# Shaping a nanobody interface against a Burkholderiales tyrosine phosphatase

The target is a protein tyrosine phosphatase family protein from Burkholderiales, possibly represented here by a single domain. Its site consists largely of loops, bordered by helical residues, and the binder is a 118-residue nanobody.

Target sequence: MALLLLATAPRAQGIDAPNVVPVTELLVTSGQPTADALSRLGAAGFQAVIYLAPSTVHSAVQEEPALLAKQGIEFVQIPIPFATPSAGHFRTVTAALQRLKDKKVLVHCEVNMRASSMVFLHRVVTLKDEPASAFAFVTRVWSPRGPWRTLIEEQLRESGIRFELL

Starting nanobody: EVQLQESGGGLVQAGGSLRLSCAASGSDLDPLGMGWYRQAPGKQREVVAVITNNGNIFYVDSVKGRFTISRDNAKNTVYLQMNSLKPEDTAVYYCNVLDVGSPGDSEWGKGTLVTVSS

Predicted structure:
Amino acid sequence: MALLLLATAPRAQGIDAPNVVPVTELLVTSGQPTADALSRLGAAGFQAVIYLAPSTVHSAVQEEPALLAKQGIEFVQIPIPFATPSAGHFRTVTAALQRLKDKKVLVHCEVNMRASSMVFLHRVVTLKDEPASAFAFVTRVWSPRGPWRTLIEEQLRESGIRFELL
Amino acid sequence: EVQLQESGGGLVQAGGSLRLSCAASGSDLDPLGMGWYRQAPGKQREVVAVITNNGNIFYVDSVKGRFTISRDNAKNTVYLQMNSLKPEDTAVYYCNVLDVGSPGDSEWGKGTLVTVSS
């Protein structure tokens, strides 16, 4: 009697976090991973994590920096209060992503609203990716509104990019 | 300010079911989303389930297929149906709106204790 065990690829198991979106082979966005998921990111090949929420948000995992440091994963926190995203926040995020362009990076916040939006701006404004294709990775998570819609529209306009979010 | 009241917890045997409710009151109740969280003894509070304003739903892997989050906007209530409960589901369960402002805009309620015995 032969038992056939189907081994799934590590990336097929996914990250235990809200709204995980594989953007490219090197770039994943998500909400807050569980502590257990954070401890396994190195085995999944992640080399850096960019965390976009303040440490005071409801979902924060206080030991996150220590869990990542144990695995040799670079941790970059760029706290963005949800109600007041800014062009300055975008410039900091896109500069970090450019520095990490050859590494496998997870960009996350609470539920991927901040992360998906900032990665969209990075892809379109900085990398000049096609906007409609890039925006599909945002709409898997949410329809940006309020100050996030305003920020996105302003950054696209300042960069000369014509794209209507709806 | 949003005020949240969790209910429906209790003692149940493994394999049993409970339905948690979260009644929300206060100012505008059309938030960007709602979530259920839990805190087991000696651990940090962690996300269990989320529903966003465009209807996307997340469950942590440990509860997928067993728990169901739902909303009743007419009653300003979010629910967590918990089936096939396991001892590792034992925790205080909390709900909250997604944080769209400062952390102080939506304080945690007292939660509701769920105890699952083997």

Both chains are numbered sequentially, without an antibody numbering scheme. The site includes the target's D16–N19, T56–S59, I80–A83, E110–R114 and T139–R145 segments. All structures and binding effects here are computed and await experimental confirmation. Each candidate is built on and compared with the parent sequence, the best design so far.

## The target's V111 region and its surroundings

The first candidate substitutes G to P at position 33, N to I at position 54 and D to G at position 99. It is predicted to bind more strongly than the starting nanobody and becomes the parent sequence. Binder P33 packs against target V111, where glycine had no steady contact. Binder I54 replaces a glancing polar residue with hydrophobic packing on target V141 and W142, while G99 forms backbone hydrogen bonds to target E110 and R114. These gains plausibly outweigh the contacts that binder L32 and N56 lose as the pose shifts, but credit cannot be divided among them.

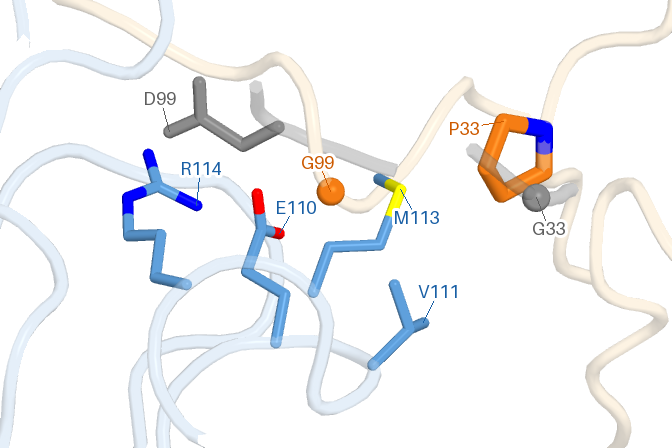
D to G at position 99 and G to P at position 33 near target E110, V111, M113 and R114, with the old binder laid onto the new pose (old side chains gray, new orange, target blue). In every panel, a dashed line is a polar contact in that particular model; only those that persist from model to model count as bonds in the text.

Carrying D to Y at position 30, F to R at position 58 and E to Q at position 107, the binder forms a far weaker predicted interaction than the parent sequence. No reliable pose emerges. Binder F58 had rested on target D16, A17 and P18, whereas the other two residues contributed little or no contact, so losing the aromatic ring is a plausible but unisolated cause.

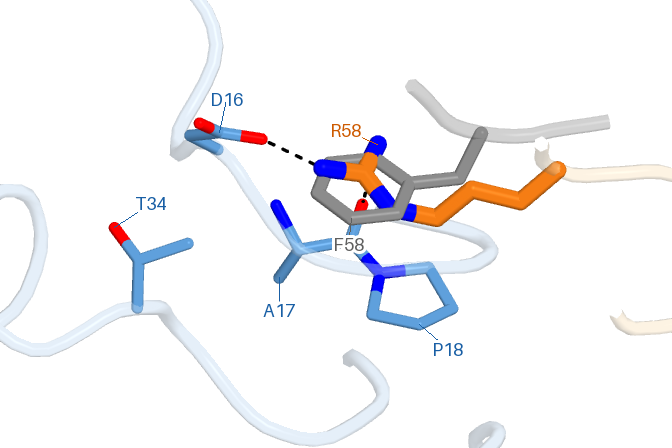
F to R at position 58, with target D16, A17, P18 and T34.

Predicted affinity falls sharply following L to G at position 29, G to D at position 99 and G to E at position 101. Binder D99 only grazes target F82 and lacks glycine's backbone bonds to E110 and R114, which may account for part of the decline. Neither G29 nor E101 of the binder holds a steady contact.

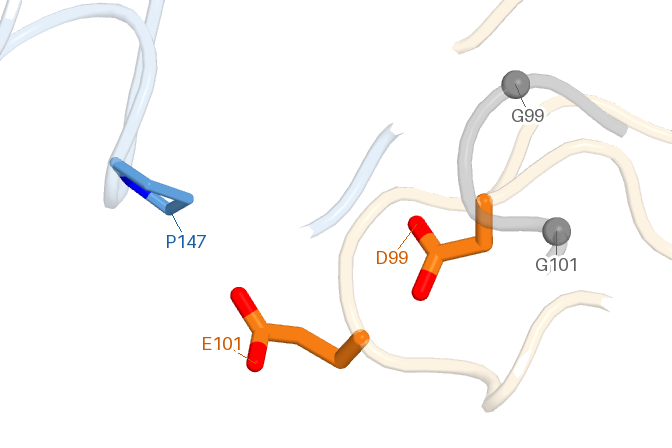
G to D at position 99 and G to E at position 101, with target P147 and the old binder laid onto the new pose.

With D to E at position 30 and L to M at position 98, the candidate is expected to bind much more weakly than the parent sequence. Binder E30 gains a salt bridge to target R145, and M98 retains leucine's packing on V111. However, the pose shifts, separating binder P33 from target V111 and breaking hydrogen bonds from binder N56 to target N19 and binder N96 to target H58. The new contacts apparently do not compensate.

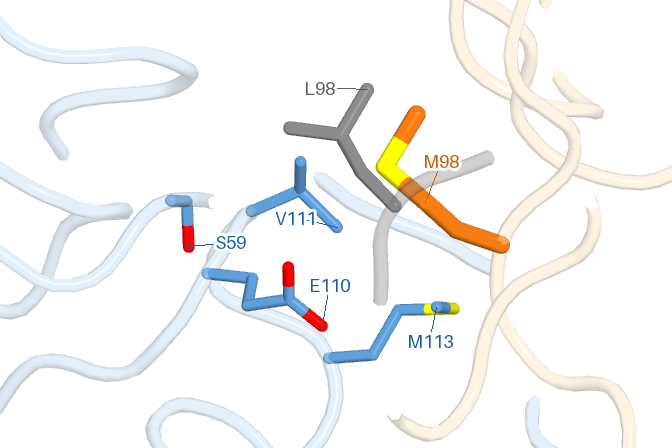
L to M at position 98, with target S59, E110, V111 and M113.

## The target's V141–R145 patch and F82 loop

Carrying N to E at position 53 and V to T at position 100, the binder forms a stronger predicted interaction, and both substitutions enter the parent sequence. Where asparagine only brushed the surface, binder E53 packs on target W142 and forms a salt bridge with R145, although binder I54 loses its own W142 contact. Binder T100, similar in shape to valine, still packs on target F82. The charge pair is the likelier source of the gain.

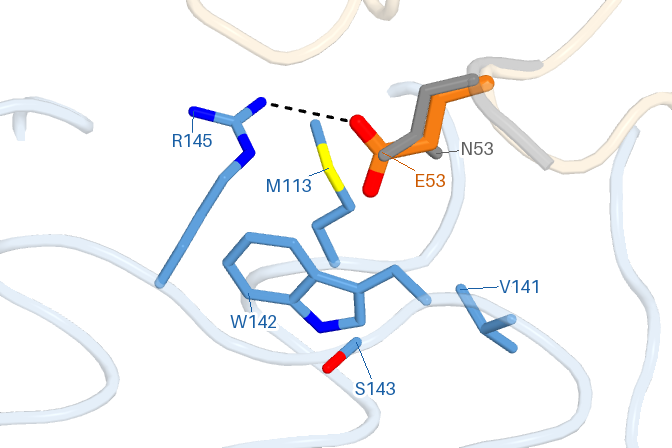
N to E at position 53, with target M113, V141, W142, S143 and R145.

Modelled affinity increases following I to L at position 54, P to G at position 103 and G to D at position 104, and this candidate becomes the parent sequence. Leucine, branching farther from the backbone than isoleucine, reaches both V141 and W142 of the target. Binder G103 skims target T56–H58, D104 has no steady partner, and G101 gains a backbone bond to target R114. Better packing and altered CDR3 flexibility could both contribute.

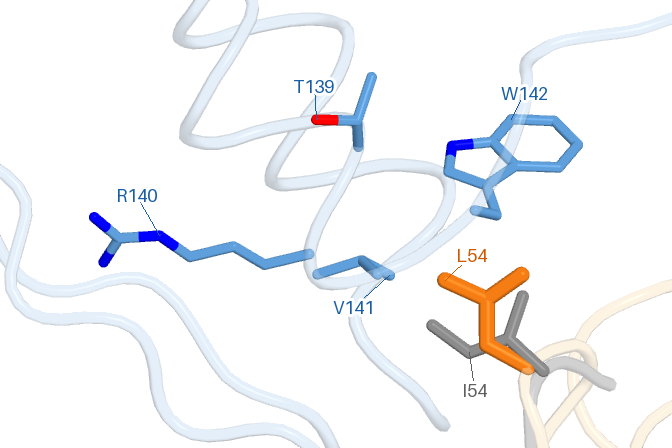
I to L at position 54, with target T139, R140, V141 and W142.

The next candidate, with L to V at position 54 and T to L at position 100, is predicted to bind far more weakly than the parent sequence. The shorter valine keeps target V141 but misses W142, while binder L100 still packs on target F82. Reduced hydrophobic coverage may contribute, but these contacts hardly explain so large a loss.

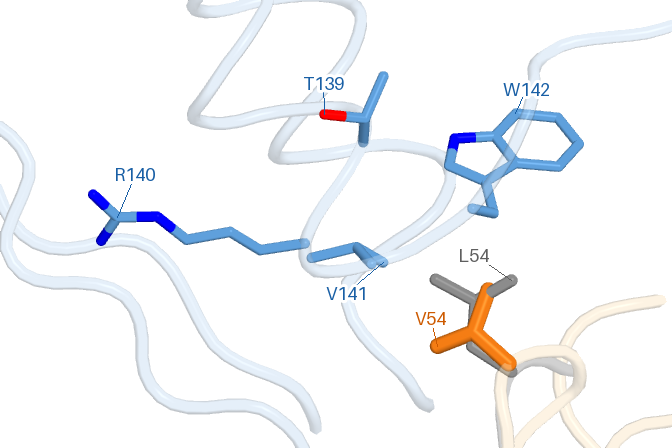
L to V at position 54, with target T139, R140, V141 and W142.

Carrying N to K at position 56, L to A at position 98 and S to I at position 102, the binder forms a much weaker computed interaction. Binder K56 keeps the bond to the target's R140 backbone but loses the one to N19. Binder A98 scarcely reaches target V111, and I102 gives up serine's packing on target P81. Any of these losses may matter.

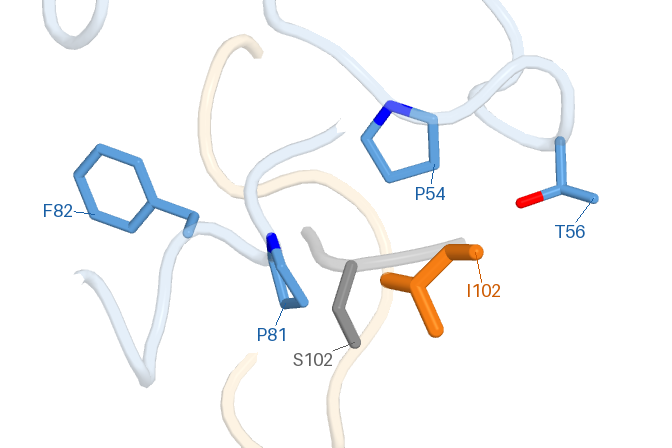
S to I at position 102, with target P54, T56, P81 and F82.

Relative to the parent sequence, predicted affinity drops steeply following N to P at position 56 and S to N at position 102. Proline cannot donate hydrogen bonds, and both of asparagine's links, to target N19 and R140, disappear. Binder N102 trades packing on target P81 for a backbone bond to target T56, apparently an inadequate replacement.

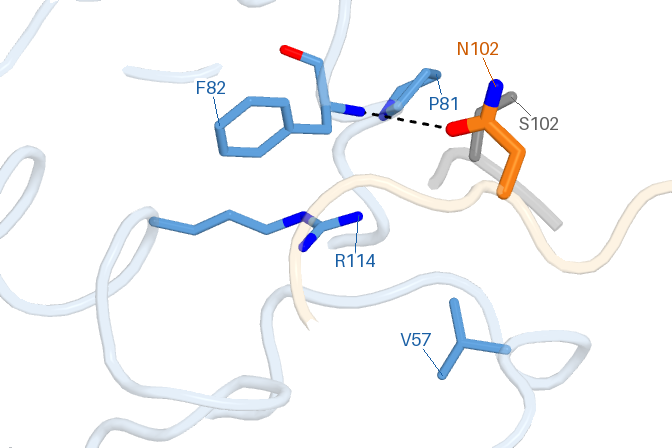
S to N at position 102, with target V57, P81, F82 and R114.

## CDR3 and CDR2 along the target's loops

With N to T at position 96 and G to D at position 101, the candidate is predicted to bind more strongly and becomes the parent sequence. Binder T96 preserves the hydrogen bond and packing with target H58, while D101 exchanges a backbone bond to target R114 for packing on A83. Binder Y37, F58 and L98 gain packing on target S59, T34 and E110, respectively. This broader fit may offset further hydrogen bonds lost to target R140 and R114.

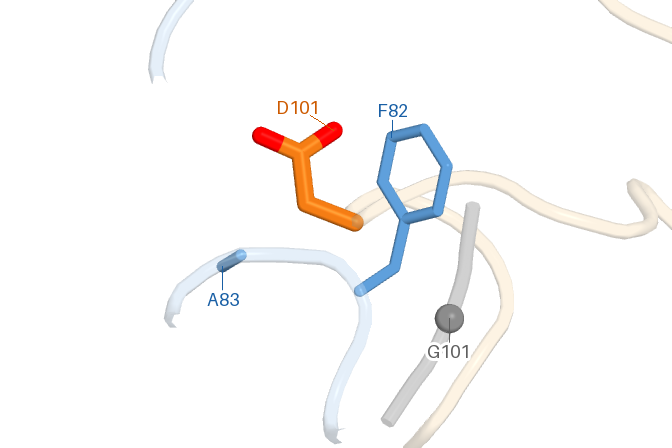
G to D at position 101, with target F82 and A83.

Carrying L to D at position 54, G to D at position 99 and T to V at position 100, the binder forms a weaker predicted interaction than the parent sequence. Binder D99 now bonds extensively to the target's E110–M113 backbone and pairs with R114, albeit near the like-charged E110. Meanwhile, binder D54 loses the packing on target R140–W142, and V100 loses most contact with target F82 and M113. The lost packing seems to outweigh the polar gains.

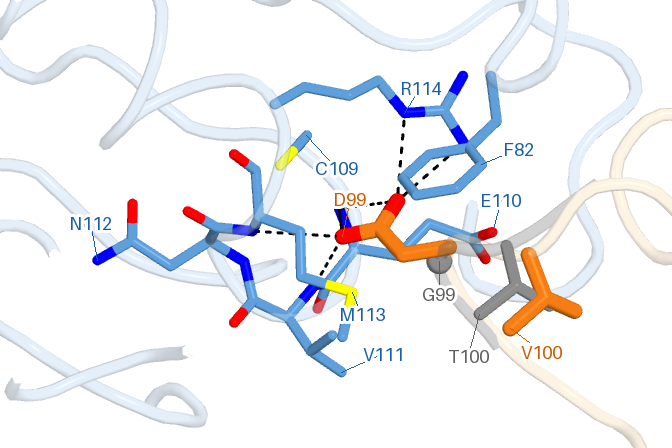
G to D at position 99 and T to V at position 100, with target F82 and C109–R114.

Computed affinity decreases following E to D at position 53 and L to D at position 54. Binder D53 keeps the salt bridge to target R145 but no longer packs on W142. Binder D54 contacts target W142 and bonds to the S143 backbone, yet leaves R140 and V141. Charge pairing and hydrogen bonding appear unable to replace hydrophobic coverage here.

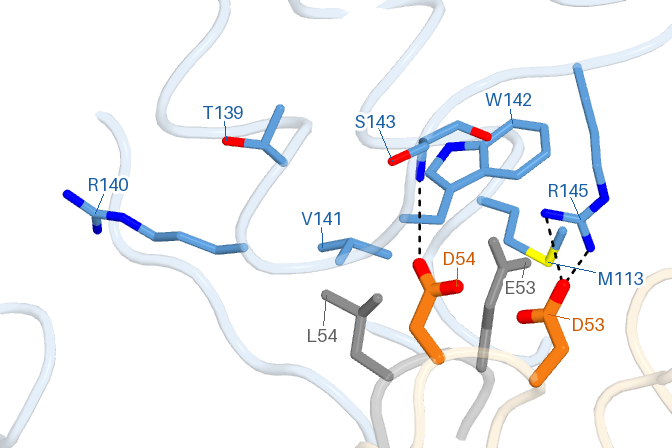
E to D at position 53 and L to D at position 54, with target M113, T139–S143 and R145.

The candidate with E to H at position 53, L to Q at position 54 and N to S at position 56 is expected to bind more weakly than the parent sequence. Histidine loses both target W142 and the R145 salt bridge, glutamine only skirts V141 and W142, and the shorter serine no longer bonds to target N19. The decline probably reflects this general loosening of CDR2.

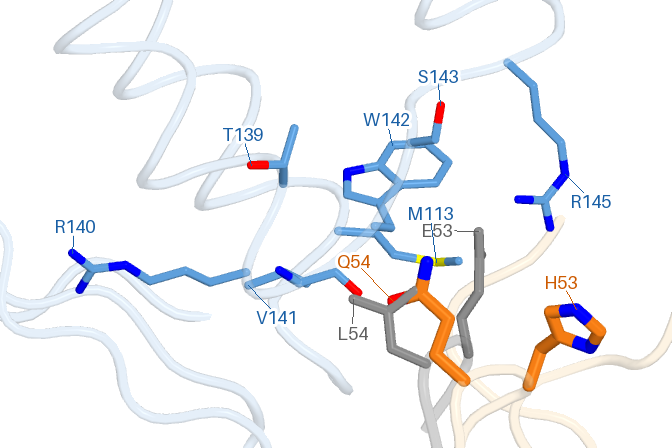
E to H at position 53 and L to Q at position 54, with target M113, T139–S143 and R145.

Carrying F to M at position 58 and L to Y at position 98, the binder forms a far weaker modelled interaction. Binder M58 retains target D16–P18 but loses T34, while Y98 still packs on target E110 and V111. Elsewhere, binder E53 and L54 release target W142, and G99 loses its bond to target E110, suggesting that the new shapes disturb the wider fit.

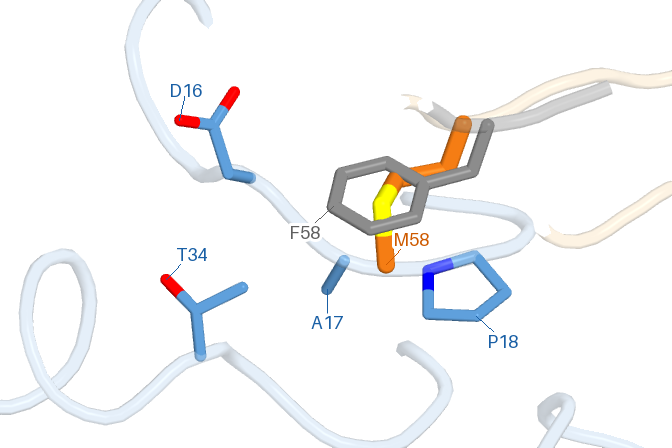
F to M at position 58, with target D16, A17, P18 and T34.

Predicted affinity is roughly maintained following G to E at position 99 and S to R at position 106, and the parent sequence is retained. Binder E99 keeps the backbone bond to target E110 and adds packing, bonds to the V111 and M113 backbone, and a salt bridge with R114. Binder R106 preserves serine's backbone bond to target H58. Burying a charge, together with binder E53 losing target W142, may cancel the gains.

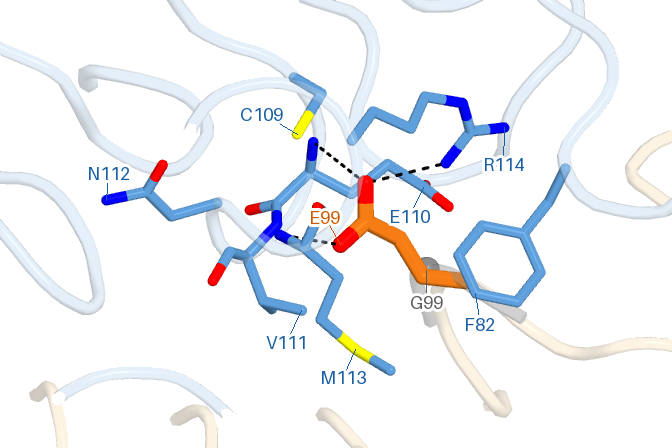
G to E at position 99, with target F82 and C109–R114.

## The assembled interface

The best design is the candidate that introduced T96 and D101, and it also carries P33, E53, L54, G99, T100, G103 and D104. It is predicted to bind far more strongly than the starting nanobody, with a confidently modelled interface.

Final nanobody: EVQLQESGGGLVQAGGSLRLSCAASGSDLDPLPMGWYRQAPGKQREVVAVITELGNIFYVDSVKGRFTISRDNAKNTVYLQMNSLKPEDTAVYYCTVLGTDSGDDSEWGKGTLVTVSS

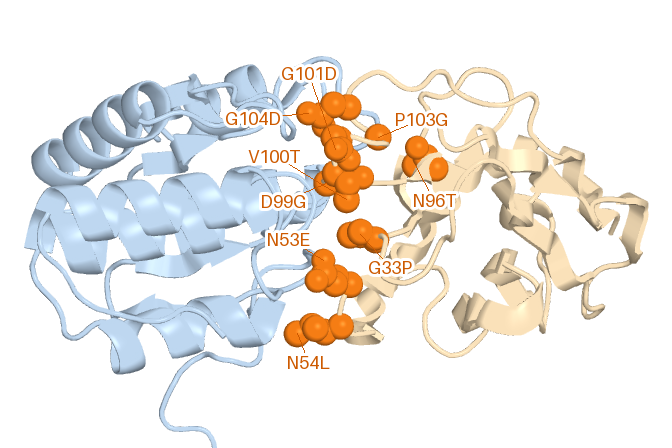
The final complex, with the target pale blue, the binder pale orange and side chains differing from the start as orange spheres.

The predictions favor a long acidic side chain at binder position 53, reaching target W142 and R145, beside leucine at 54 covering V141 and W142. Binder P33 and L98 supply compact nonpolar packing on target V111, and T100 lies against target F82 and M113. Glycine at binder position 99 allows a backbone bond to target E110, although glutamate appears tolerated. Around this core, binder N56 bonds to target N19, F58 covers target D16–P18, and T96 engages target H58. Binder D101 rests on target A83, and in the final model D104 pairs with target R114.

Because substitutions were always combined, these preferences remain inferences. The predictions disfavor shorter or polar residues at binder position 54, the replacements tried at 56, 58, 98 and 102, and new salt bridges that come at the expense of established packing.